# Shaping a nanobody against a cupin, mutant by mutant

The target is a cupin domain-containing protein, possibly just one domain of it: MTNQDDVRSIRAALDSFEEHWSPRRLVSVNDYDVKVAKVQGEFTWHSHPDTDELFLVVSGSLVIQLRDGGGGGPVREVTLRPGEVFVVPRGVQHCPRADAETEIVLFEPRGTVNTGDTPSERTAQLRELD

The starting binder is a 116-residue nanobody: EVQLQASGGGLVQAGGSLRLSCAASRSLDDLFKVGWYRQAPGKQRELVASITNQDKTNYPDSVKGRFAISRDNAENTVYLQMNSLKPEDTAVYYCNTVTLSLNEFWGQGTQVTVSS

Predicted starting complex, target first:
């Protein structure tokens, strides 16, 4: 039974684990998940062809490295401080980096099956709320 | 969408060894991190080992020095070598992954039982 009073705390969720780069789903809204994570160090350069990706910093400092021009261009950086948000547009190569432990919120779609798309481009697996 | 197949569990005597395998349905290059977790009856699921696509590993103190995680990109498989097994290592072991989209997917569990 879903409880309308099931308030979730970003702070409480972040305080419940120590593992870096291991997101925890806080809530779902429509077909999107709101996730929290602790991060430190450098992720991997990548892009998401079909989805935008939102980063919000709760504590610490997150540098998002971006590549213009399809990955061959110069690297630029966007720095997020607590309370700031940034959306990495679909198709943009990026690599998040945190020099010290940084706590973030992510907002992004769950994998869904899209009728009519090629099977290799669709996400067929749904993440389960634990 | 990543499917993970864990295997290699079984019954082993204390002091023995086992190697678990986690085969992924897509290239390990598309995954940021693969981890092994375990859950004993009545206990919370806990991290046992993780490895990133840059080969950075992480172990809790309870298994450090006894367990080793590794990747085989050619086979799209992550291994957990478990040595010096103890009865308290008895649990269902699960692998999971965090993709480059920071999406998490879990495999089915494999039972490891360590007899005294």

Residues are numbered sequentially along each chain, with no antibody numbering scheme. The site combines the target's loops around Glu19, Trp21, Phe43 and Thr44 with strands carrying Lys35, His46 and Leu106. The nanobody meets it with all three CDR loops and a little framework.

Structures and binding changes alike come from a prediction model, not from measurements. Each mutant is built on and compared with the reference, the best design so far.

## 1. What does p.Leu100Phe + p.Ser101Thr do?

In CDR3, Leu100 rests against the target's Phe43, Thr44 and His46, while Ser101 hydrogen-bonds to the target's His48. Predicted binding is sharply reduced, and no reliable pose emerges. The added bulk may crowd the site, but either mutation could be responsible.

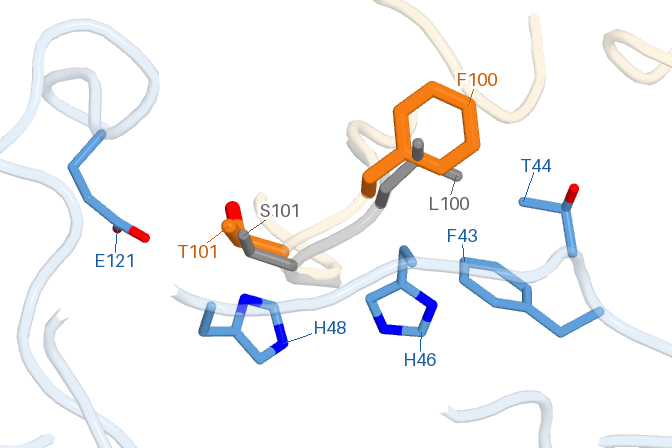
p.Leu100Phe + p.Ser101Thr near target Phe43, His46 and His48, with old side chains gray, new ones orange and target residues blue. Throughout, dashed lines are the polar contacts of just the one model drawn; only those that persist from model to model count as bonds in the text.

## 2. How does p.Leu102Tyr fare?

CDR3's Leu102 touches the target's Phe43 and Leu106, and its backbone hydrogen-bonds to target Lys35. The mutant scores far below the reference and cannot be placed with confidence. Tyrosine's shape or polar hydroxyl may suit this greasy spot poorly.

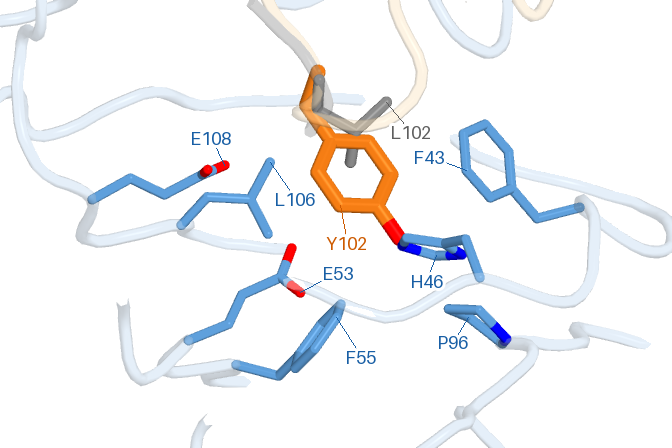
p.Leu102Tyr beside target Phe43, Glu53 and Leu106.

## 3. What happens with p.Phe32Val + p.Val98Ile?

Phe32 in CDR1 lies against the target's Trp21 and Phe43, and Val98 in CDR3 against its Pro23. The pair is computed to be strongly unfavorable, leaving the pose uncertain. Lost aromatic packing and crowding at the proline are both plausible causes.

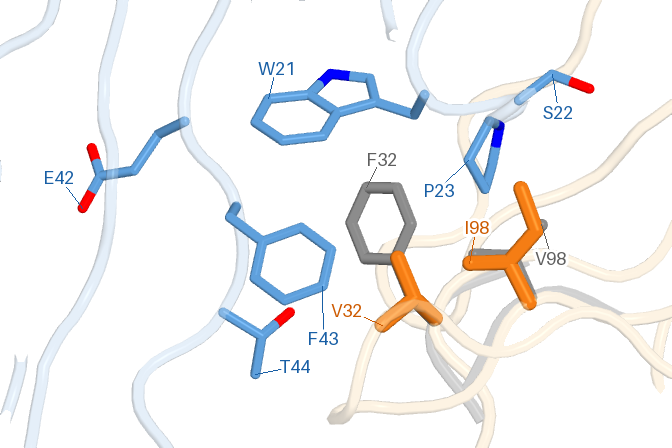
p.Phe32Val + p.Val98Ile laid onto the reference pose, near target Trp21, Pro23 and Phe43.

## 4. What about p.Val98Asn + p.Glu104Gln + p.Phe105His?

Along CDR3, Val98 contacts the target's Pro23, Glu104 grazes its Ser22 and Pro23, and Phe105 leans on its Gln125. Predicted binding is greatly reduced, with no dependable pose. Two hydrophobic side chains turn polar together, which may weaken the packing.

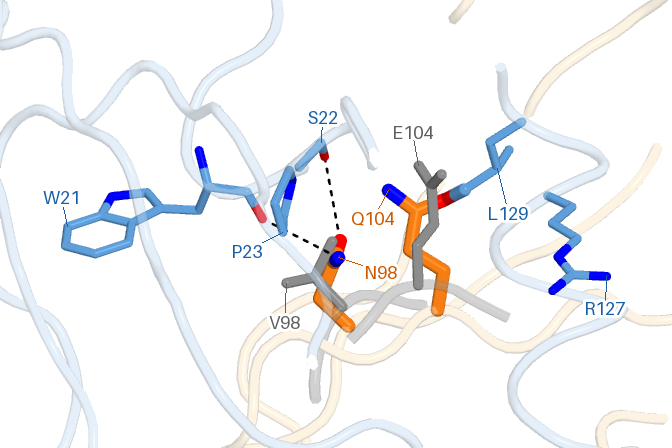
p.Glu104Gln and p.Val98Asn near target Trp21, Ser22 and Pro23.

## 5. What follows from p.Lys33Asp?

Lys33 in CDR1 forms a salt bridge with the target's Glu19, hydrogen-bonds to the backbone of its His20 and Trp21, and lies along that tryptophan. The mutant scores far below the reference, without a settled pose. Aspartate would likely repel the glutamate, and it cannot donate those hydrogen bonds.

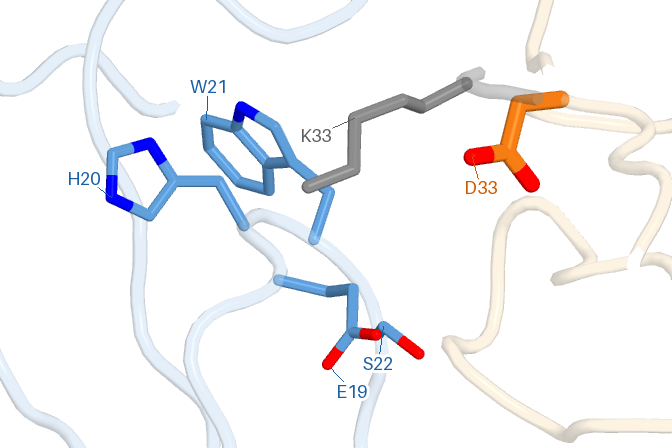
p.Lys33Asp beside target Glu19, His20 and Trp21.

## 6. Where does p.Asp30Tyr + p.Phe32Ile + p.Leu102Trp lead?

CDR1's Asp30 has no steady partner, Phe32 touches the target's Trp21 and Phe43, and Leu102 its Phe43 and Leu106. Predicted binding is improved, and this mutant becomes the reference.

The pose shifts. Trp102 keeps the backbone bond to target Lys35, fits among the target's Trp21, Pro23, Val39, Ile104 and Leu106, and hydrogen-bonds to its Glu53. Tyr30 reaches target Asp117, Thr118 and Pro119, Ile32 keeps the old partners, and Leu100 leaves target Thr44. Tryptophan's broad ring and NH donor seem well matched to a hydrophobic pocket containing an acid, though no mutation is isolated here.

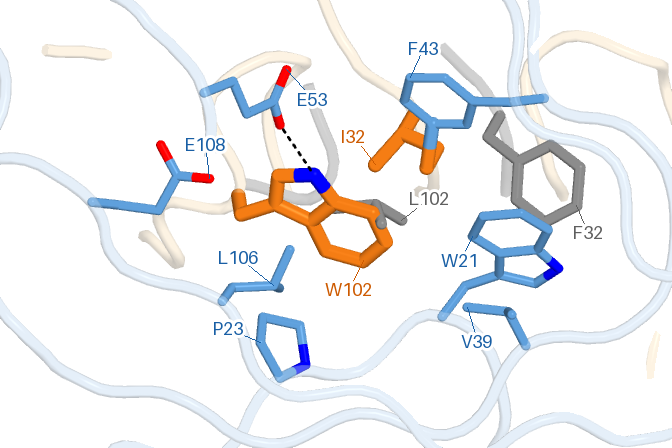
p.Leu102Trp and p.Phe32Ile among target Trp21, Val39, Phe43, Glu53 and Leu106.

## 7. How does p.Gln54Trp + p.Trp102Tyr compare?

Gln54 in CDR2 hydrogen-bonds to the target's Thr44, and Trp102 occupies the pocket. The combination is computed to be highly unfavorable, and its placement is unreliable. This echoes mutant 2's tyrosine, although the bulky Trp54 may share the blame.

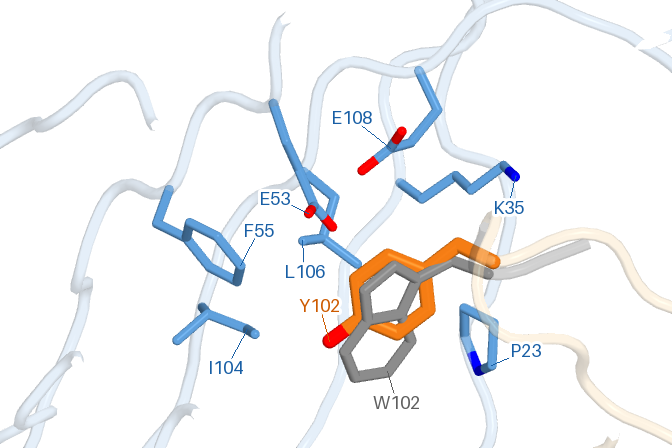
p.Trp102Tyr laid onto the reference pose, near target Lys35, Glu53 and Leu106.

## 8. What does p.Ile32Arg do?

Ile32 sits against the target's Trp21 and Phe43. Predicted binding is steeply reduced, and no trustworthy pose remains. A long, charged side chain probably fits badly in this aromatic corner.

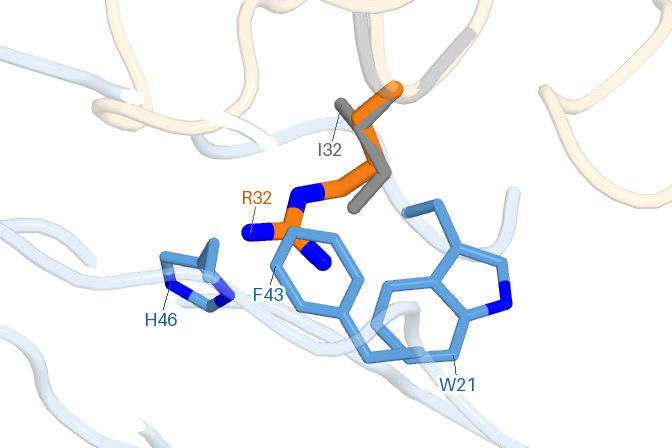
p.Ile32Arg laid onto the reference pose, near target Trp21, Phe43 and His46.

## 9. What comes of p.Asp29His + p.Ile32Val?

CDR1's Asp29 touches the target's Pro119, and Ile32 the same aromatic pair. Predicted binding is essentially unchanged, so the reference stays. In a shifted pose, Val32 keeps only target Trp21, while His29 touches target Thr44 and Asn53 hydrogen-bonds to it. These gains may offset the smaller side chain, so valine is tolerable at 32, at least in this setting.

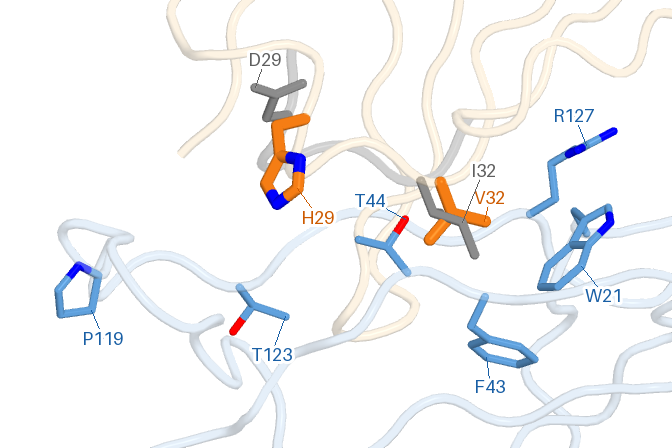
p.Asp29His + p.Ile32Val with target Trp21, Phe43, Thr44 and Pro119.

## 10. What about p.Lys33Trp + p.Asn53Ser + p.Ser101His?

Lys33 pairs with the target's Glu19, CDR2's Asn53 rests on its Thr44, and Ser101 now hydrogen-bonds to its Asp117. The mutant scores far below the reference.

Trp33 retains only the packing on target Trp21, Ser53 has no steady contact, and His101 merely brushes the surface. Framework residues Tyr37 and Leu47 lose, respectively, their hydrogen bond and packing with target Glu19. Trp102 gains target Ala37 but loses its bond to target Glu53. The loss of so much polar anchoring probably explains the drop.

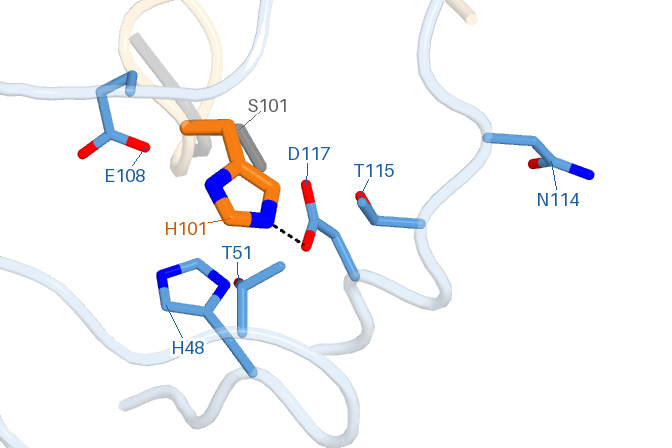
p.Ser101His near target His48, Glu108 and Asp117.

## 11. How does p.Arg26Tyr + p.Asp29Glu + p.Lys33Asn fare?

In CDR1, Arg26 skims the target's Asn114, Asp29 touches its Pro119, and Lys33 bridges to its Glu19. Predicted binding is reduced. Tyr26 meets target Thr118, Glu29's backbone bonds to target Thr44, and Asn33 holds the backbone of target Trp21. The salt bridge and Tyr37's bond to Glu19 vanish, however, which likely outweighs those contacts.

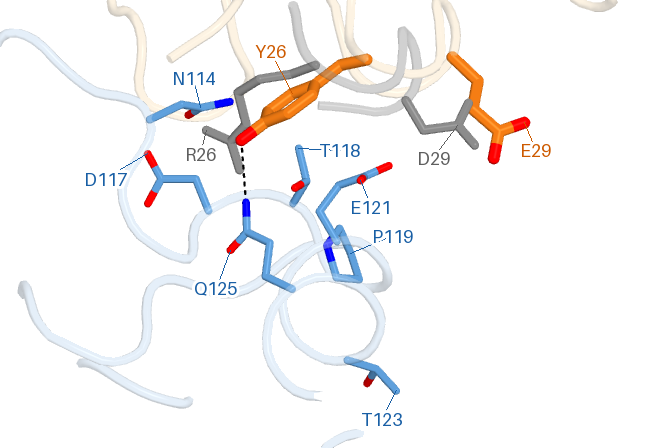
p.Arg26Tyr and p.Asp29Glu near target Asn114, Thr118 and Pro119.

## 12. What happens with p.Tyr30Asp + p.Lys33Arg?

Tyr30 lies on the target's Asp117 to Pro119, and Lys33 grips its Glu19 loop. The mutant scores about level with the reference and is not kept. Asp30 finds no steady partner, and Arg33 preserves the salt bridge and Trp21 packing without the backbone bonds. As the pose shifts, Thr52 meets target Trp21 and Asn53 bonds to target Thr44. Positive charge looks like the main requirement at 33.

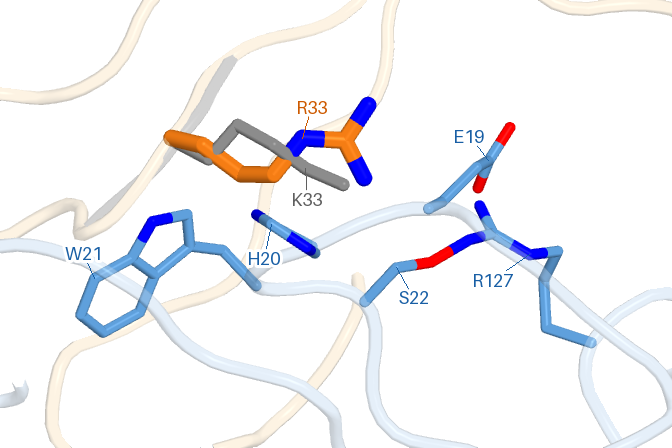
p.Lys33Arg near target Glu19 and Trp21, with the reference binder laid onto the mutant's pose.

## 13. What does p.Tyr30Arg do?

This time Tyr30, with its contacts to the target's Asp117 to Pro119, changes alone. Predicted binding is about unchanged, and the reference stands. The pose moves, with Arg30 only grazing target His46 and Ser47. The tyrosine's packing therefore appears dispensable.

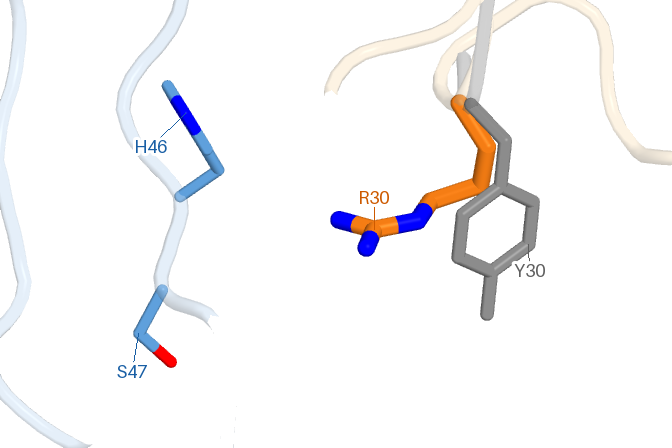
p.Tyr30Arg near target His46 and Ser47, with the reference binder laid onto the mutant's pose.

## 14. Where does p.Asp29Thr + p.Val98Phe + p.Trp102Gln lead?

Asp29 contacts the target's Pro119, Val98 its Pro23, and Trp102 its pocket. The set is computed to be very unfavorable and yields no convincing pose. Glutamine probably underfills the pocket, and phenylalanine may crowd the proline.

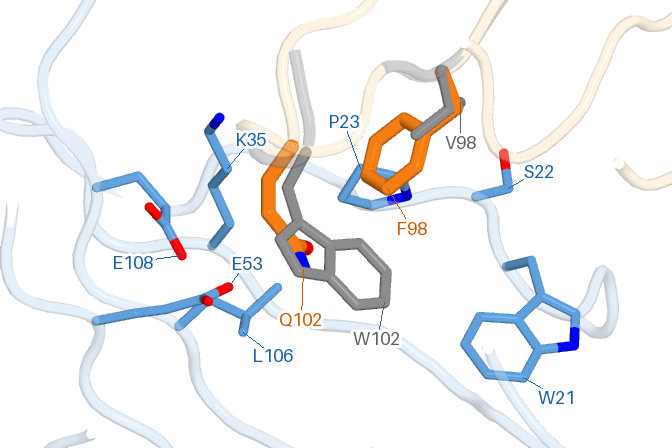
p.Trp102Gln and p.Val98Phe laid onto the reference pose, near target Pro23, Glu53 and Leu106.

## 15. What comes of p.Asn53Val + p.Glu104Val?

The binder's Asn53 rests on the target's Thr44, and its Glu104 hardly reaches target Pro23. The mutant scores above the reference and replaces it.

Val53 keeps the threonine contact, Val104 settles against the proline, and Gln54 gains a hydrogen bond to the backbone of target Phe43. Valines plausibly suit the threonine's methyl group and the proline's ring better than polar side chains do, though their separate contributions are unknown.

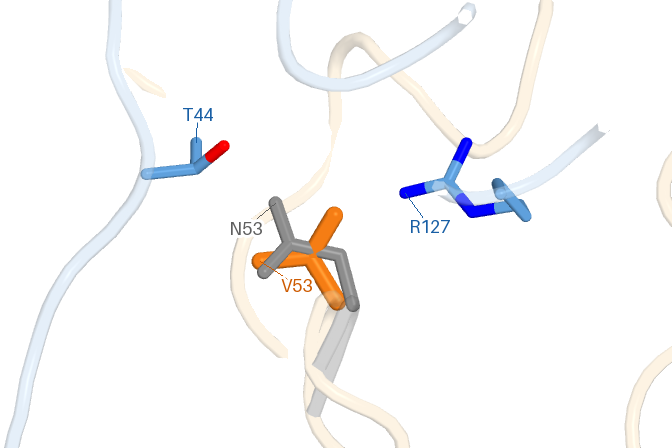
p.Asn53Val with target Thr44 and Arg127.

## 16. How does p.Ser101Asp + p.Trp102Asp compare?

Ser101 now lightly touches the target's Lys35, His48, Glu108 and Asp117, while Trp102 fills the pocket. Predicted binding is drastically reduced, and the pose is unresolved. The pair would leave the pocket largely empty and put negative charge near the target's Glu53 and Glu108, both likely costs.

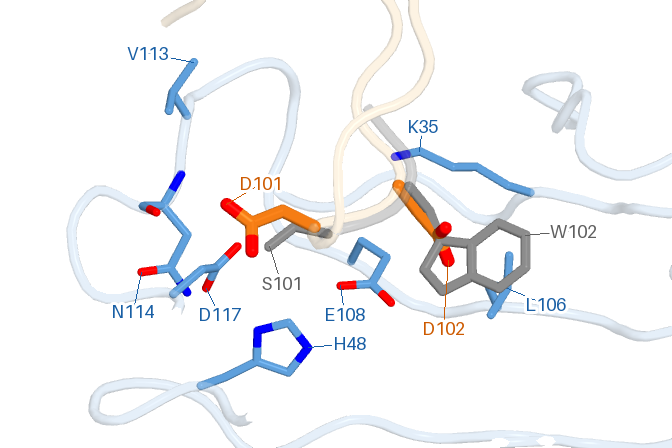
p.Trp102Asp and p.Ser101Asp laid onto the reference pose, near target Lys35, Glu108 and Asp117.

## 17. What follows from p.Lys33Met?

Lys33 still holds the target's Glu19 and the backbone of its His20 and Trp21. The swap is computed to be unfavorable. Met33 only brushes target Trp21 and Ser22, and Tyr37 lets go of Glu19. Since methionine is about as long as lysine, the charged tip is probably what matters.

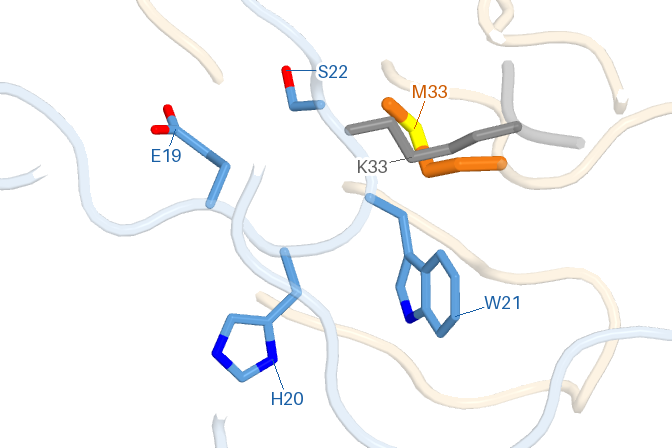
p.Lys33Met beside target Glu19, Trp21 and Ser22.

## 18. What does p.Ile32Phe do?

Ile32 touches the target's Trp21 and Phe43, and this mutation restores the starting residue. Predicted binding is improved, making this the reference.

Phe32 has the same partners, but the pose shifts: Leu100's backbone bonds to target His46, and Trp102 also reaches target Glu108. An aromatic ring may seat the binder better. With Tyr30 seemingly dispensable too, Trp102 is the likeliest source of mutant 6's gain.

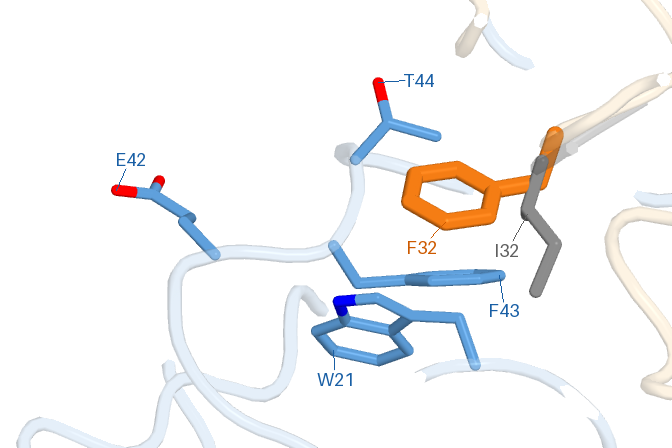
p.Ile32Phe with target Trp21, Glu42, Phe43 and Thr44.

## What does this target want?

The best design is mutant 18, carrying p.Asp30Tyr + p.Asn53Val + p.Leu102Trp + p.Glu104Val relative to the start: EVQLQASGGGLVQAGGSLRLSCAASRSLDYLFKVGWYRQAPGKQRELVASITVQDKTNYPDSVKGRFAISRDNAENTVYLQMNSLKPEDTAVYYCNTVTLSWNVFWGQGTQVTVSS

Its predicted binding is greatly improved over the starting nanobody's, and its modelled interface is confident.

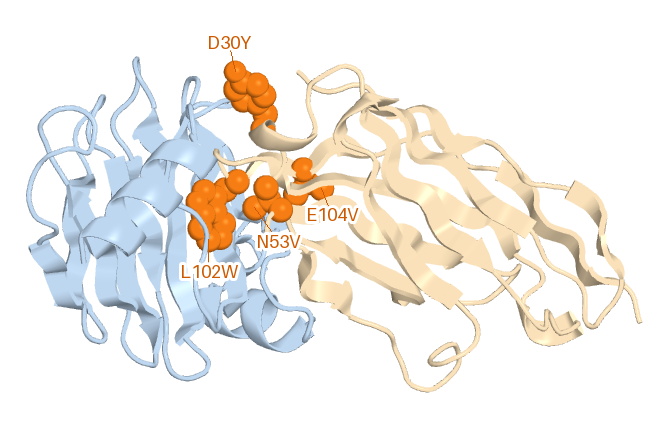
The final complex, with the target pale blue, the binder pale orange and side chains that differ from the start as orange spheres.

The predictions favor tryptophan at binder position 102, filling the hydrophobic pocket and bonding to the target's Glu53. They favor phenylalanine at 32 against the target's Trp21 and Phe43, and a positive charge at 33, backed by Tyr37, facing its Glu19. Valines at 53 and 104, tested only together, suit the target's Thr44 and Pro23. Position 30 is permissive.

Val98 and Leu100 are prudent to keep, though they only ever changed alongside other residues. The predictions argue against neutral or acidic residues at 33, arginine at 32, and tyrosine or smaller polar side chains at 102.